Single-residue variants of a minibinder against CheD

The target is the probable chemoreceptor glutamine deamidase CheD from Burkholderiales.

Target sequence: MKDVTVQPGEVFIATAPQRARTLLGSCVAVTLWHPLRRIGAMSHFLLPRRATPRGAELDGRYGDEALDWMVRELSRRGVVPRECEAKLFGGGSMFPRHAGPMSADIGRNNGEAARLLLAERGIAIVSEDLFGVGHRQIVFDLSDGSVWSRRAPVSKGAR

Starting binder sequence: SEELEKKLEEQAKSPEKMSEEELIEFKIQAKTKIIVLAVWEKNEERKNRLLKALEKVFGKEVAESVKKGVDESAKVGGGDGF

Co-folded model of the target and the binder:
Amino acid sequence: MKDVTVQPGEVFIATAPQRARTLLGSCVAVTLWHPLRRIGAMSHFLLPRRATPRGAELDGRYGDEALDWMVRELSRRGVVPRECEAKLFGGGSMFPRHAGPMSADIGRNNGEAARLLLAERGIAIVSEDLFGVGHRQIVFDLSDGSVWSRRAPVSKGAR
Amino acid sequence: SEELEKKLEEQAKSPEKMSEEELIEFKIQAKTKIIVLAVWEKNEERKNRLLKALEKVFGKEVAESVKKGVDESAKVGGGDGF
Repeated sequence: MKDVTVQPGEVFIATAPQRARTLLGSCVAVTLWHPLRRIGAMSHFLLPRRATPRGAELDGRYGDEALDWMVRELSRRGVVPRECEAKLFGGGSMFPRHAGPMSADIGRNNGEAARLLLAERGIAIVSEDLFGVGHRQIVFDLSDGSVWSRRAPVSKGAR
Repeated sequence: SEELEKKLEEQAKSPEKMSEEELIEFKIQAKTKIIVLAVWEKNEERKNRLLKALEKVFGKEVAESVKKGVDESAKVGGGDGF
């Protein structure tokens, strides 16, 4: 069984037996899992929303559109989105101490936006691994809805 | 994708104006692609080619952050279930 890599801006829908993986820095991955239907979705968005008015087609690079896309695809398959469990990952910061104020905390903005977007849609968030420093790899296992999150080891040299 | 790789290399050769939002999105996508090439696809040739283009478009500091991201992602151990 090979893991499917979900790139920034993509939305993935599947059932067992599938695993989807992605790599997150400041971006956020959202997983939606329906425990009874055993179907799930995964997205990887870059920014909360477009600065310009959105076009006719949904664009998964933006959190609001990625969620709309996931909800649409699940609904088309007869899944009631409010019955899904949501999990959130990423929103990390790249940590140079001199990242100036103009570099805005993209990761925090994304994580906070994901929380609001899910709340607005009535979808319960059942776990999170958000924020912190550096990249993380996640694997969404459609066989049971679990998500594994791994980060680079941080040296524990300060003691 | 191939379009992202082509766009990055084209931007390195012949820069075109991009809005601030477009630059942020482009930078994020390019950095992620390079790390994925290095860590999961193990494609050193494409990684090195795109890293050179990234440095030309976004500068040395951004390129160094990607090299650090590759190192961090290659060292990922253990994991927590959620």

All structures and binding effects described here come from computational prediction, not from laboratory measurement.

(1) After E25Y, the binder is predicted to lose affinity relative to the starting design. E25, on the binder's second helix, forms a salt bridge with target R61, hydrogen-bonds to target Y62 and rests against target L47. With tyrosine, the model finds no reliable arrangement of the complex. The rigid aromatic ring may be too bulky for this site.

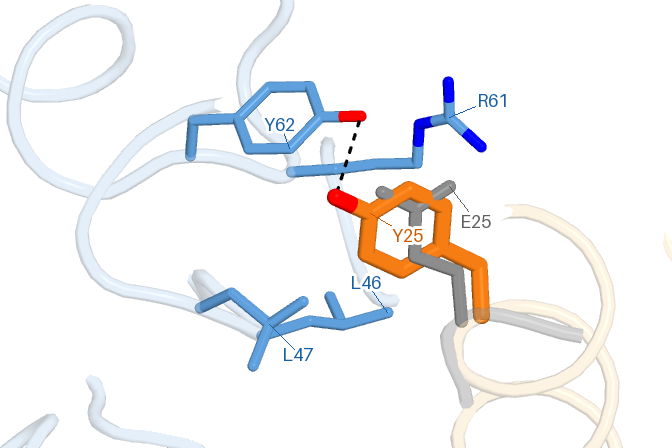
E25Y beside target L46, L47, R61 and Y62, with the old side chain in gray, the new one in orange and target residues in blue. Throughout, dashed lines are the polar contacts of just the one model drawn; the text follows the consensus of the predictions, so the two can differ.

(2) As a result of I28Y, predicted affinity falls below that of the starting design. Binder I28, one turn further along helix 2, makes a hydrophobic contact with target L46. The variant cannot be placed on the target with confidence, which suggests that a longer, polar-tipped ring fits poorly where the compact isoleucine sits.

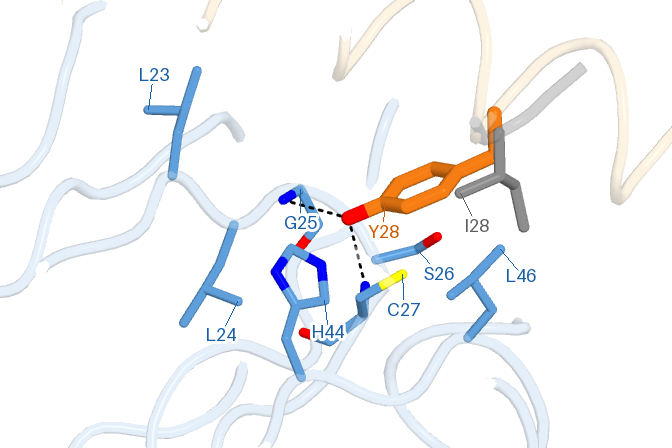
I28Y with target residues including L23, C27, H44 and L46.

(3) The V39H variant's modelled engagement with the target is weaker than the starting design's. V39, late in binder helix 2, only grazes target Q137, yet histidine leaves the binding mode uncertain. That faint contact does not explain the loss, although a larger, more polar side chain may be hard to accommodate here.

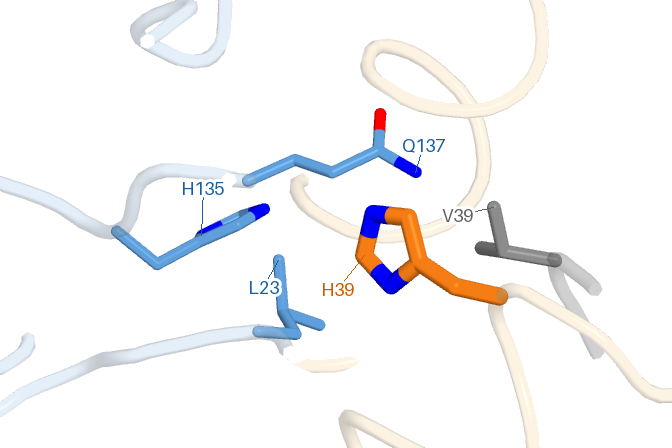
V39H near target L23, H135 and Q137.

(4) Q29M is expected to leave the binder holding the target more tightly than the starting design does. On helix 2, glutamine lies against target L46, whereas methionine reaches both L46 and target P8. A flexible, nonpolar chain plausibly suits these two hydrophobic neighbors better than an amide. Elsewhere, binder W40 gains a hydrogen bond to target Q137 as binder S73 loses one, and binder S65 meets target H98. Q29M is carried forward.

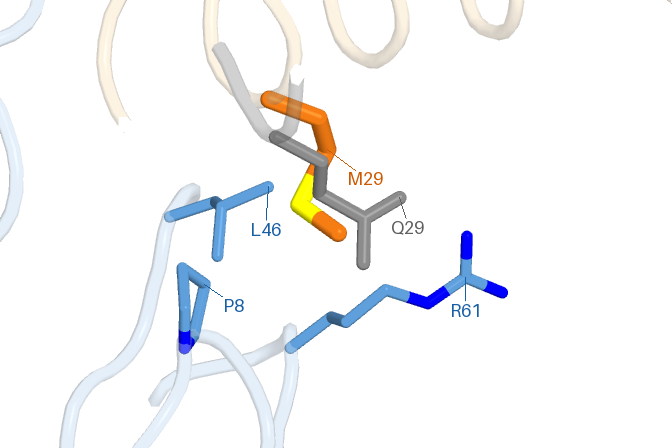
Q29M with target P8, L46 and R61.

(5) Calculations indicate that E25D disfavors complex formation relative to the best design so far. Aspartate keeps the charge that binder E25 presents to target R61 and Y62, but no dependable bound structure emerges. Being one carbon shorter, it may fail to reach these partners. Negative charge alone appears insufficient at this position.

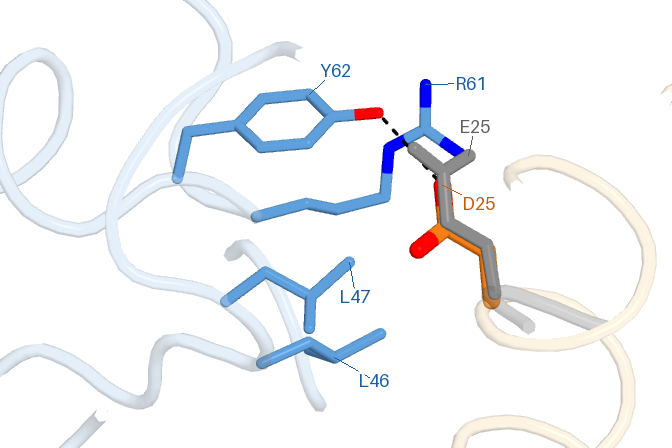
E25D alongside target L46, L47, R61 and Y62.

(6) With G77L, the binder is predicted to bind far more strongly than the best design so far. G77, on binder helix 4, offers only a backbone hydrogen bond to target R150. Leucine keeps that bond and settles against target Q137, R150 and A152. The newly buried surface probably outweighs the loss of the hydrogen bond between binder W40 and target Q137, and leucine may also steady the helix. G77L is kept alongside Q29M.

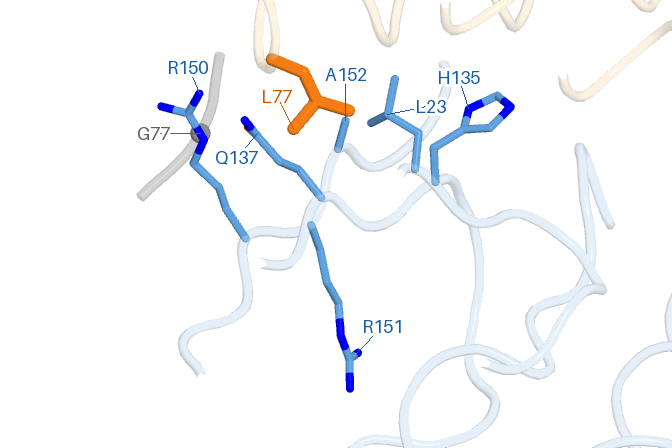
G77L, with the old binder laid onto the new pose, among target residues including Q137, R150 and A152.

(7) After S73I, the binder shows a computed loss in affinity against the best design so far. S73 on helix 4 hydrogen-bonds to target H135. Isoleucine still touches H135 and adds target A152, but it has no hydroxyl to make the bond. Other contacts shift too: binder I28 parts from target L47 and I106, and binder M29 from target P8, while binder E21 and F82 gain contacts. Either the missing bond or the disturbed packing could account for the loss.

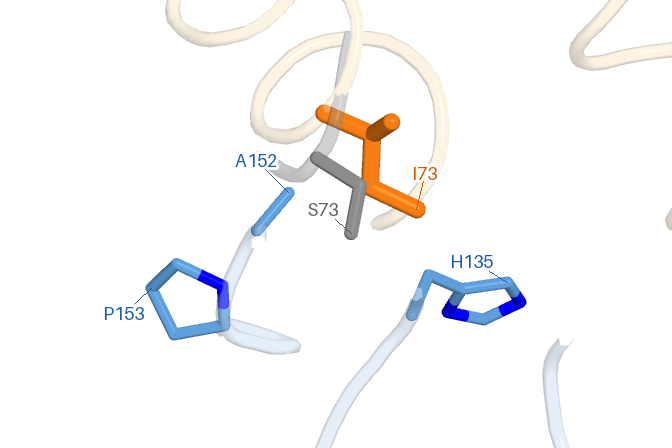
S73I next to target H135, A152 and P153.

(8) As a result of I35L, predicted affinity increases over the best design so far. Both side chains sit against target L23 and H135 from helix 2, so these contacts alone do not explain the gain. Leucine may fit the same surface better, and it generally favors a helix more than isoleucine does. Binder E72 also gains a hydrogen bond to the backbone of target S155, while binder I28 and M29 lose touch with target L47 and R61, respectively. I35L is carried forward.

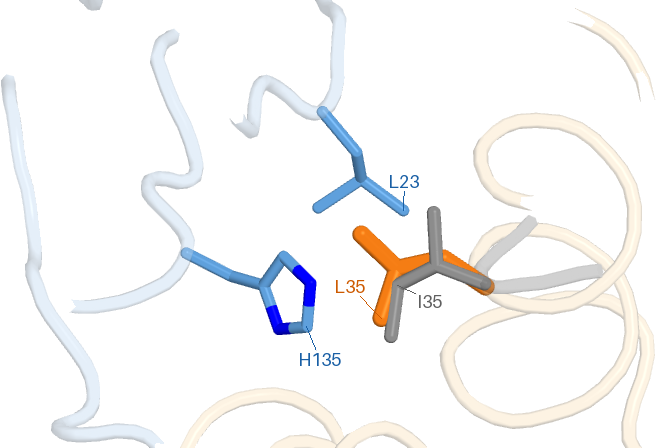
I35L with target L23 and H135.

(9) The L4I variant's modelled engagement remains about level with the best design so far. L4, on binder helix 1, has no persistent target contact, and isoleucine merely brushes target Q7. Contacts appear elsewhere, including a hydrogen bond from binder K68 to the backbone of target G157, without a net benefit. The position seems peripheral, and L4 stays.

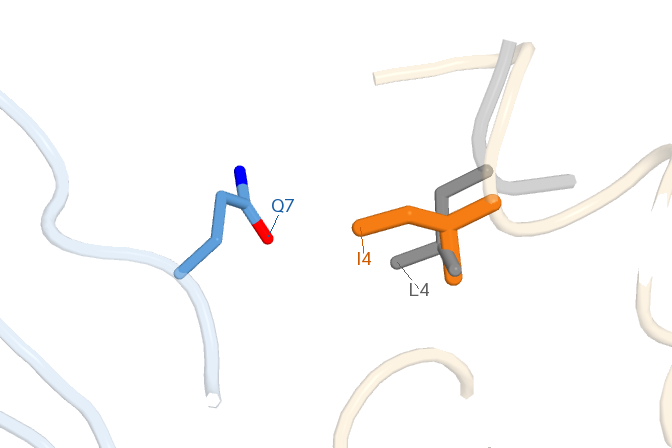
L4I and target Q7.

(10) I28W is expected to leave the binder attached far less tightly than the best design so far. Binder I28 nestles against target L46 and I106, and with tryptophan the model cannot settle on a bound position. Together with I28Y, this suggests a site with room for a medium aliphatic side chain but not for a large ring.

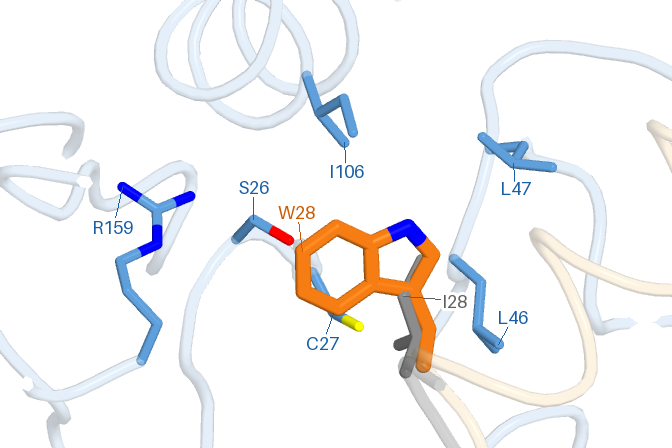
I28W among target residues including C27, L46, L47 and I106.

(11) Calculations indicate that V66R makes complex formation less favorable than in the best design so far. V66 on helix 4 only skims target R159. Arginine hydrogen-bonds to target H135 and to the R159 backbone, and further contacts form elsewhere, so the contacts do not explain the decline. One possibility is that stripping water from a positive charge near another arginine costs more than the new bonds return.

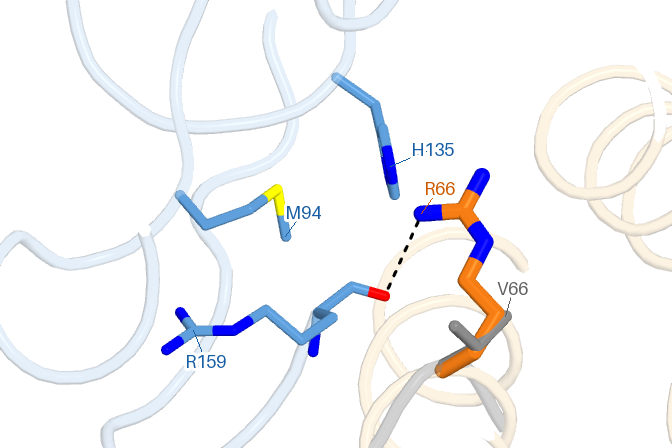
V66R near target M94, H135 and R159.

(12) With T32S, the binder is predicted to bind about as strongly as the best design so far. T32 on helix 2 leans on target P8, whereas serine, lacking the methyl group, makes only glancing contact with target P8 and C27. Binder E72 also loses its hydrogen bonding to target S155. Neither interaction seems decisive, and T32 is retained.

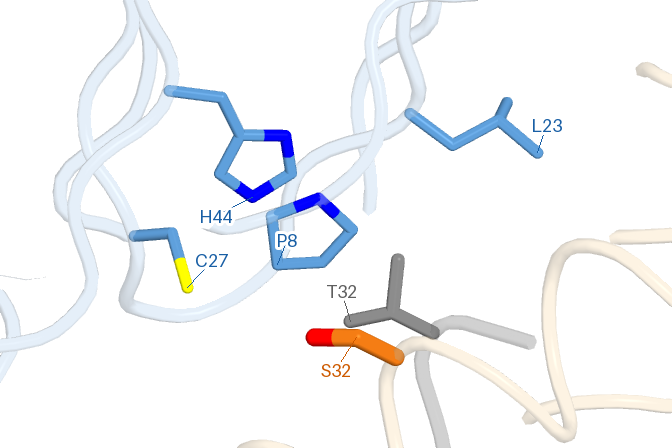
T32S with target P8, L23, C27 and H44.

(13) After E25L, the binder shows a predicted gain in affinity over the best design so far. Leucine gives up the salt bridge to target R61 and the hydrogen bond to target Y62, and instead lies against target L46, L47 and R61. Binder E21 takes over hydrogen bonding to Y62. Read with E25Y and E25D, this suggests that the site rewards nonpolar surface of moderate size, which the stem of glutamate partly supplies and leucine supplies better. E25L is carried forward.

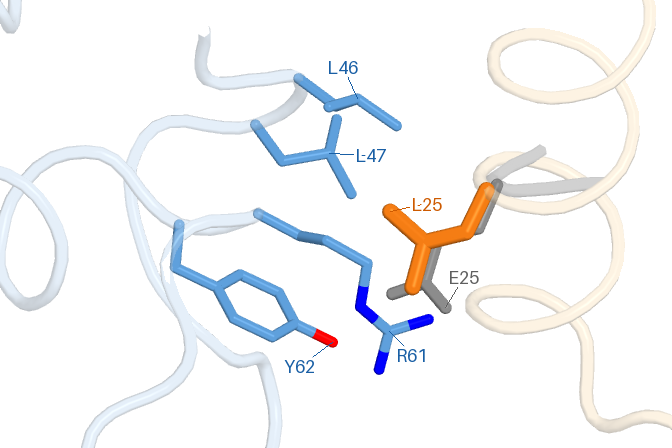
E25L beside target L46, L47, R61 and Y62.

(14) Following F82E, computed affinity holds near that of the best design so far. The binder's terminal F82 touches target F89 and other residues in the starting design, but it has no lasting contact by this stage. Glutamate finds none either, consistent with a mobile tail. The change is not kept.

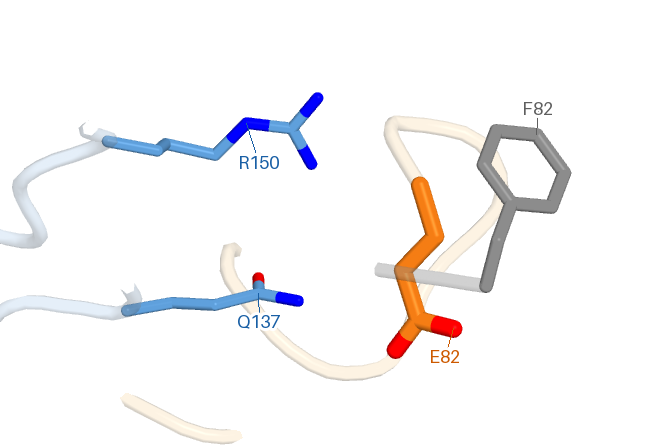
F82E, with the old binder laid onto the new pose, shown with target Q137 and R150.

(15) The G81E variant's engagement is predicted to remain steady relative to the best design so far. In the binder's terminal loop, both glycine and glutamate make only marginal contact with target R150, and no salt bridge forms despite the opposite charges. Binder F82 comes to rest on target W148, S149 and R150 without evident benefit, so G81 stays.

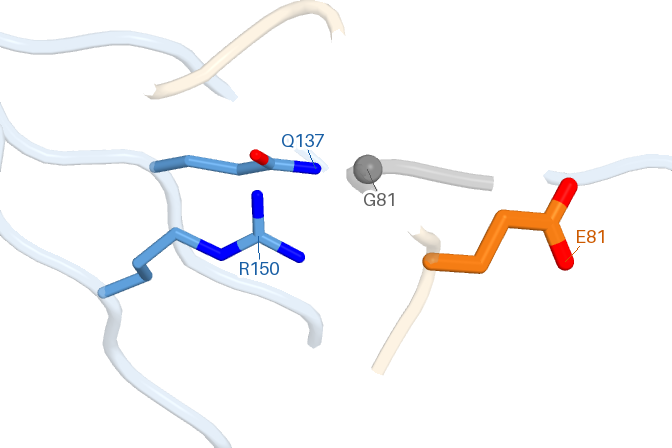
G81E with target Q137 and R150.

(16) K33T is expected to leave the binder holding the target about as tightly as the best design so far. K33 on helix 2 scarcely reaches target Q7, and the shorter threonine makes no consistent contact. There is apparently little interaction to lose, and K33 is retained.

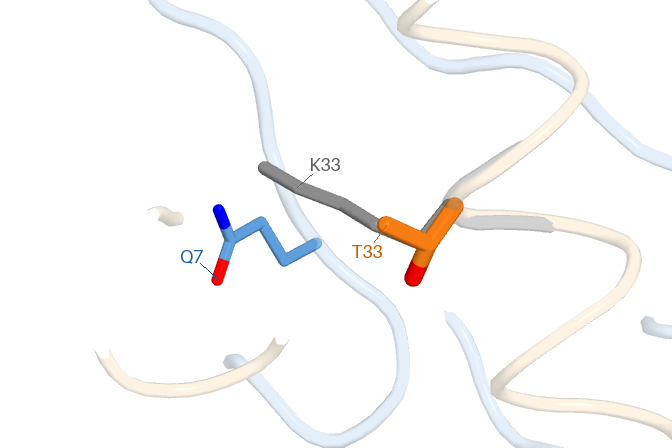
K33T and target Q7.

The best design overall is E25L+Q29M+I35L+G77L. It is predicted to bind far more strongly than the starting design, and its interface is modelled with confidence.

Final binder sequence: SEELEKKLEEQAKSPEKMSEEELILFKIMAKTKILVLAVWEKNEERKNRLLKALEKVFGKEVAESVKKGVDESAKVLGGDGF

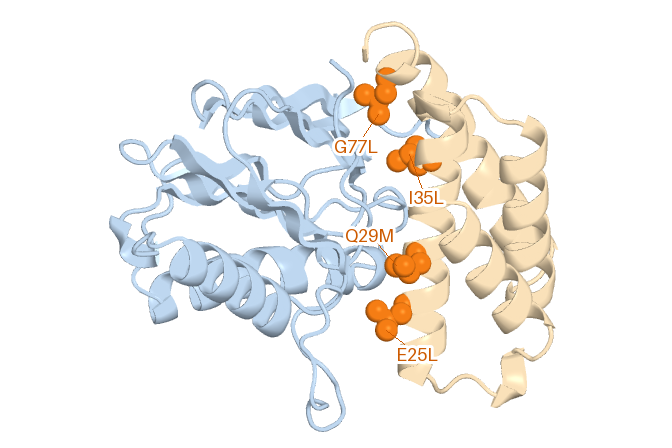
The whole final complex, with the target in pale blue, the binder in pale orange and the side chains that differ from the start as orange spheres.

Against CheD, the predictions favor a binder whose helix 2 presents a stripe of medium-sized nonpolar side chains. Binder L25, I28 and M29 surround target L46 and extend to target L47, I106 and P8, while binder L35, V36 and V39 cover target L23. Binder W40 spreads over target L23 and its neighbors, although no variant tests its contribution. On helix 4, leucine at position 77, against target Q137, R150 and A152, gives the largest predicted gain. Polar side chains appear useful where they meet a specific partner, as binder S73 does with target H135 and binder E21 with target Y62.

The predictions disfavor tyrosine or aspartate at binder position 25, large aromatic rings at 28, histidine at 39, arginine at 66 and isoleucine at 73. They are largely indifferent to the changes tried at 4, 32, 33, 81 and 82. Overall, they favor well-fitted hydrophobic packing over added aromatic bulk or charge.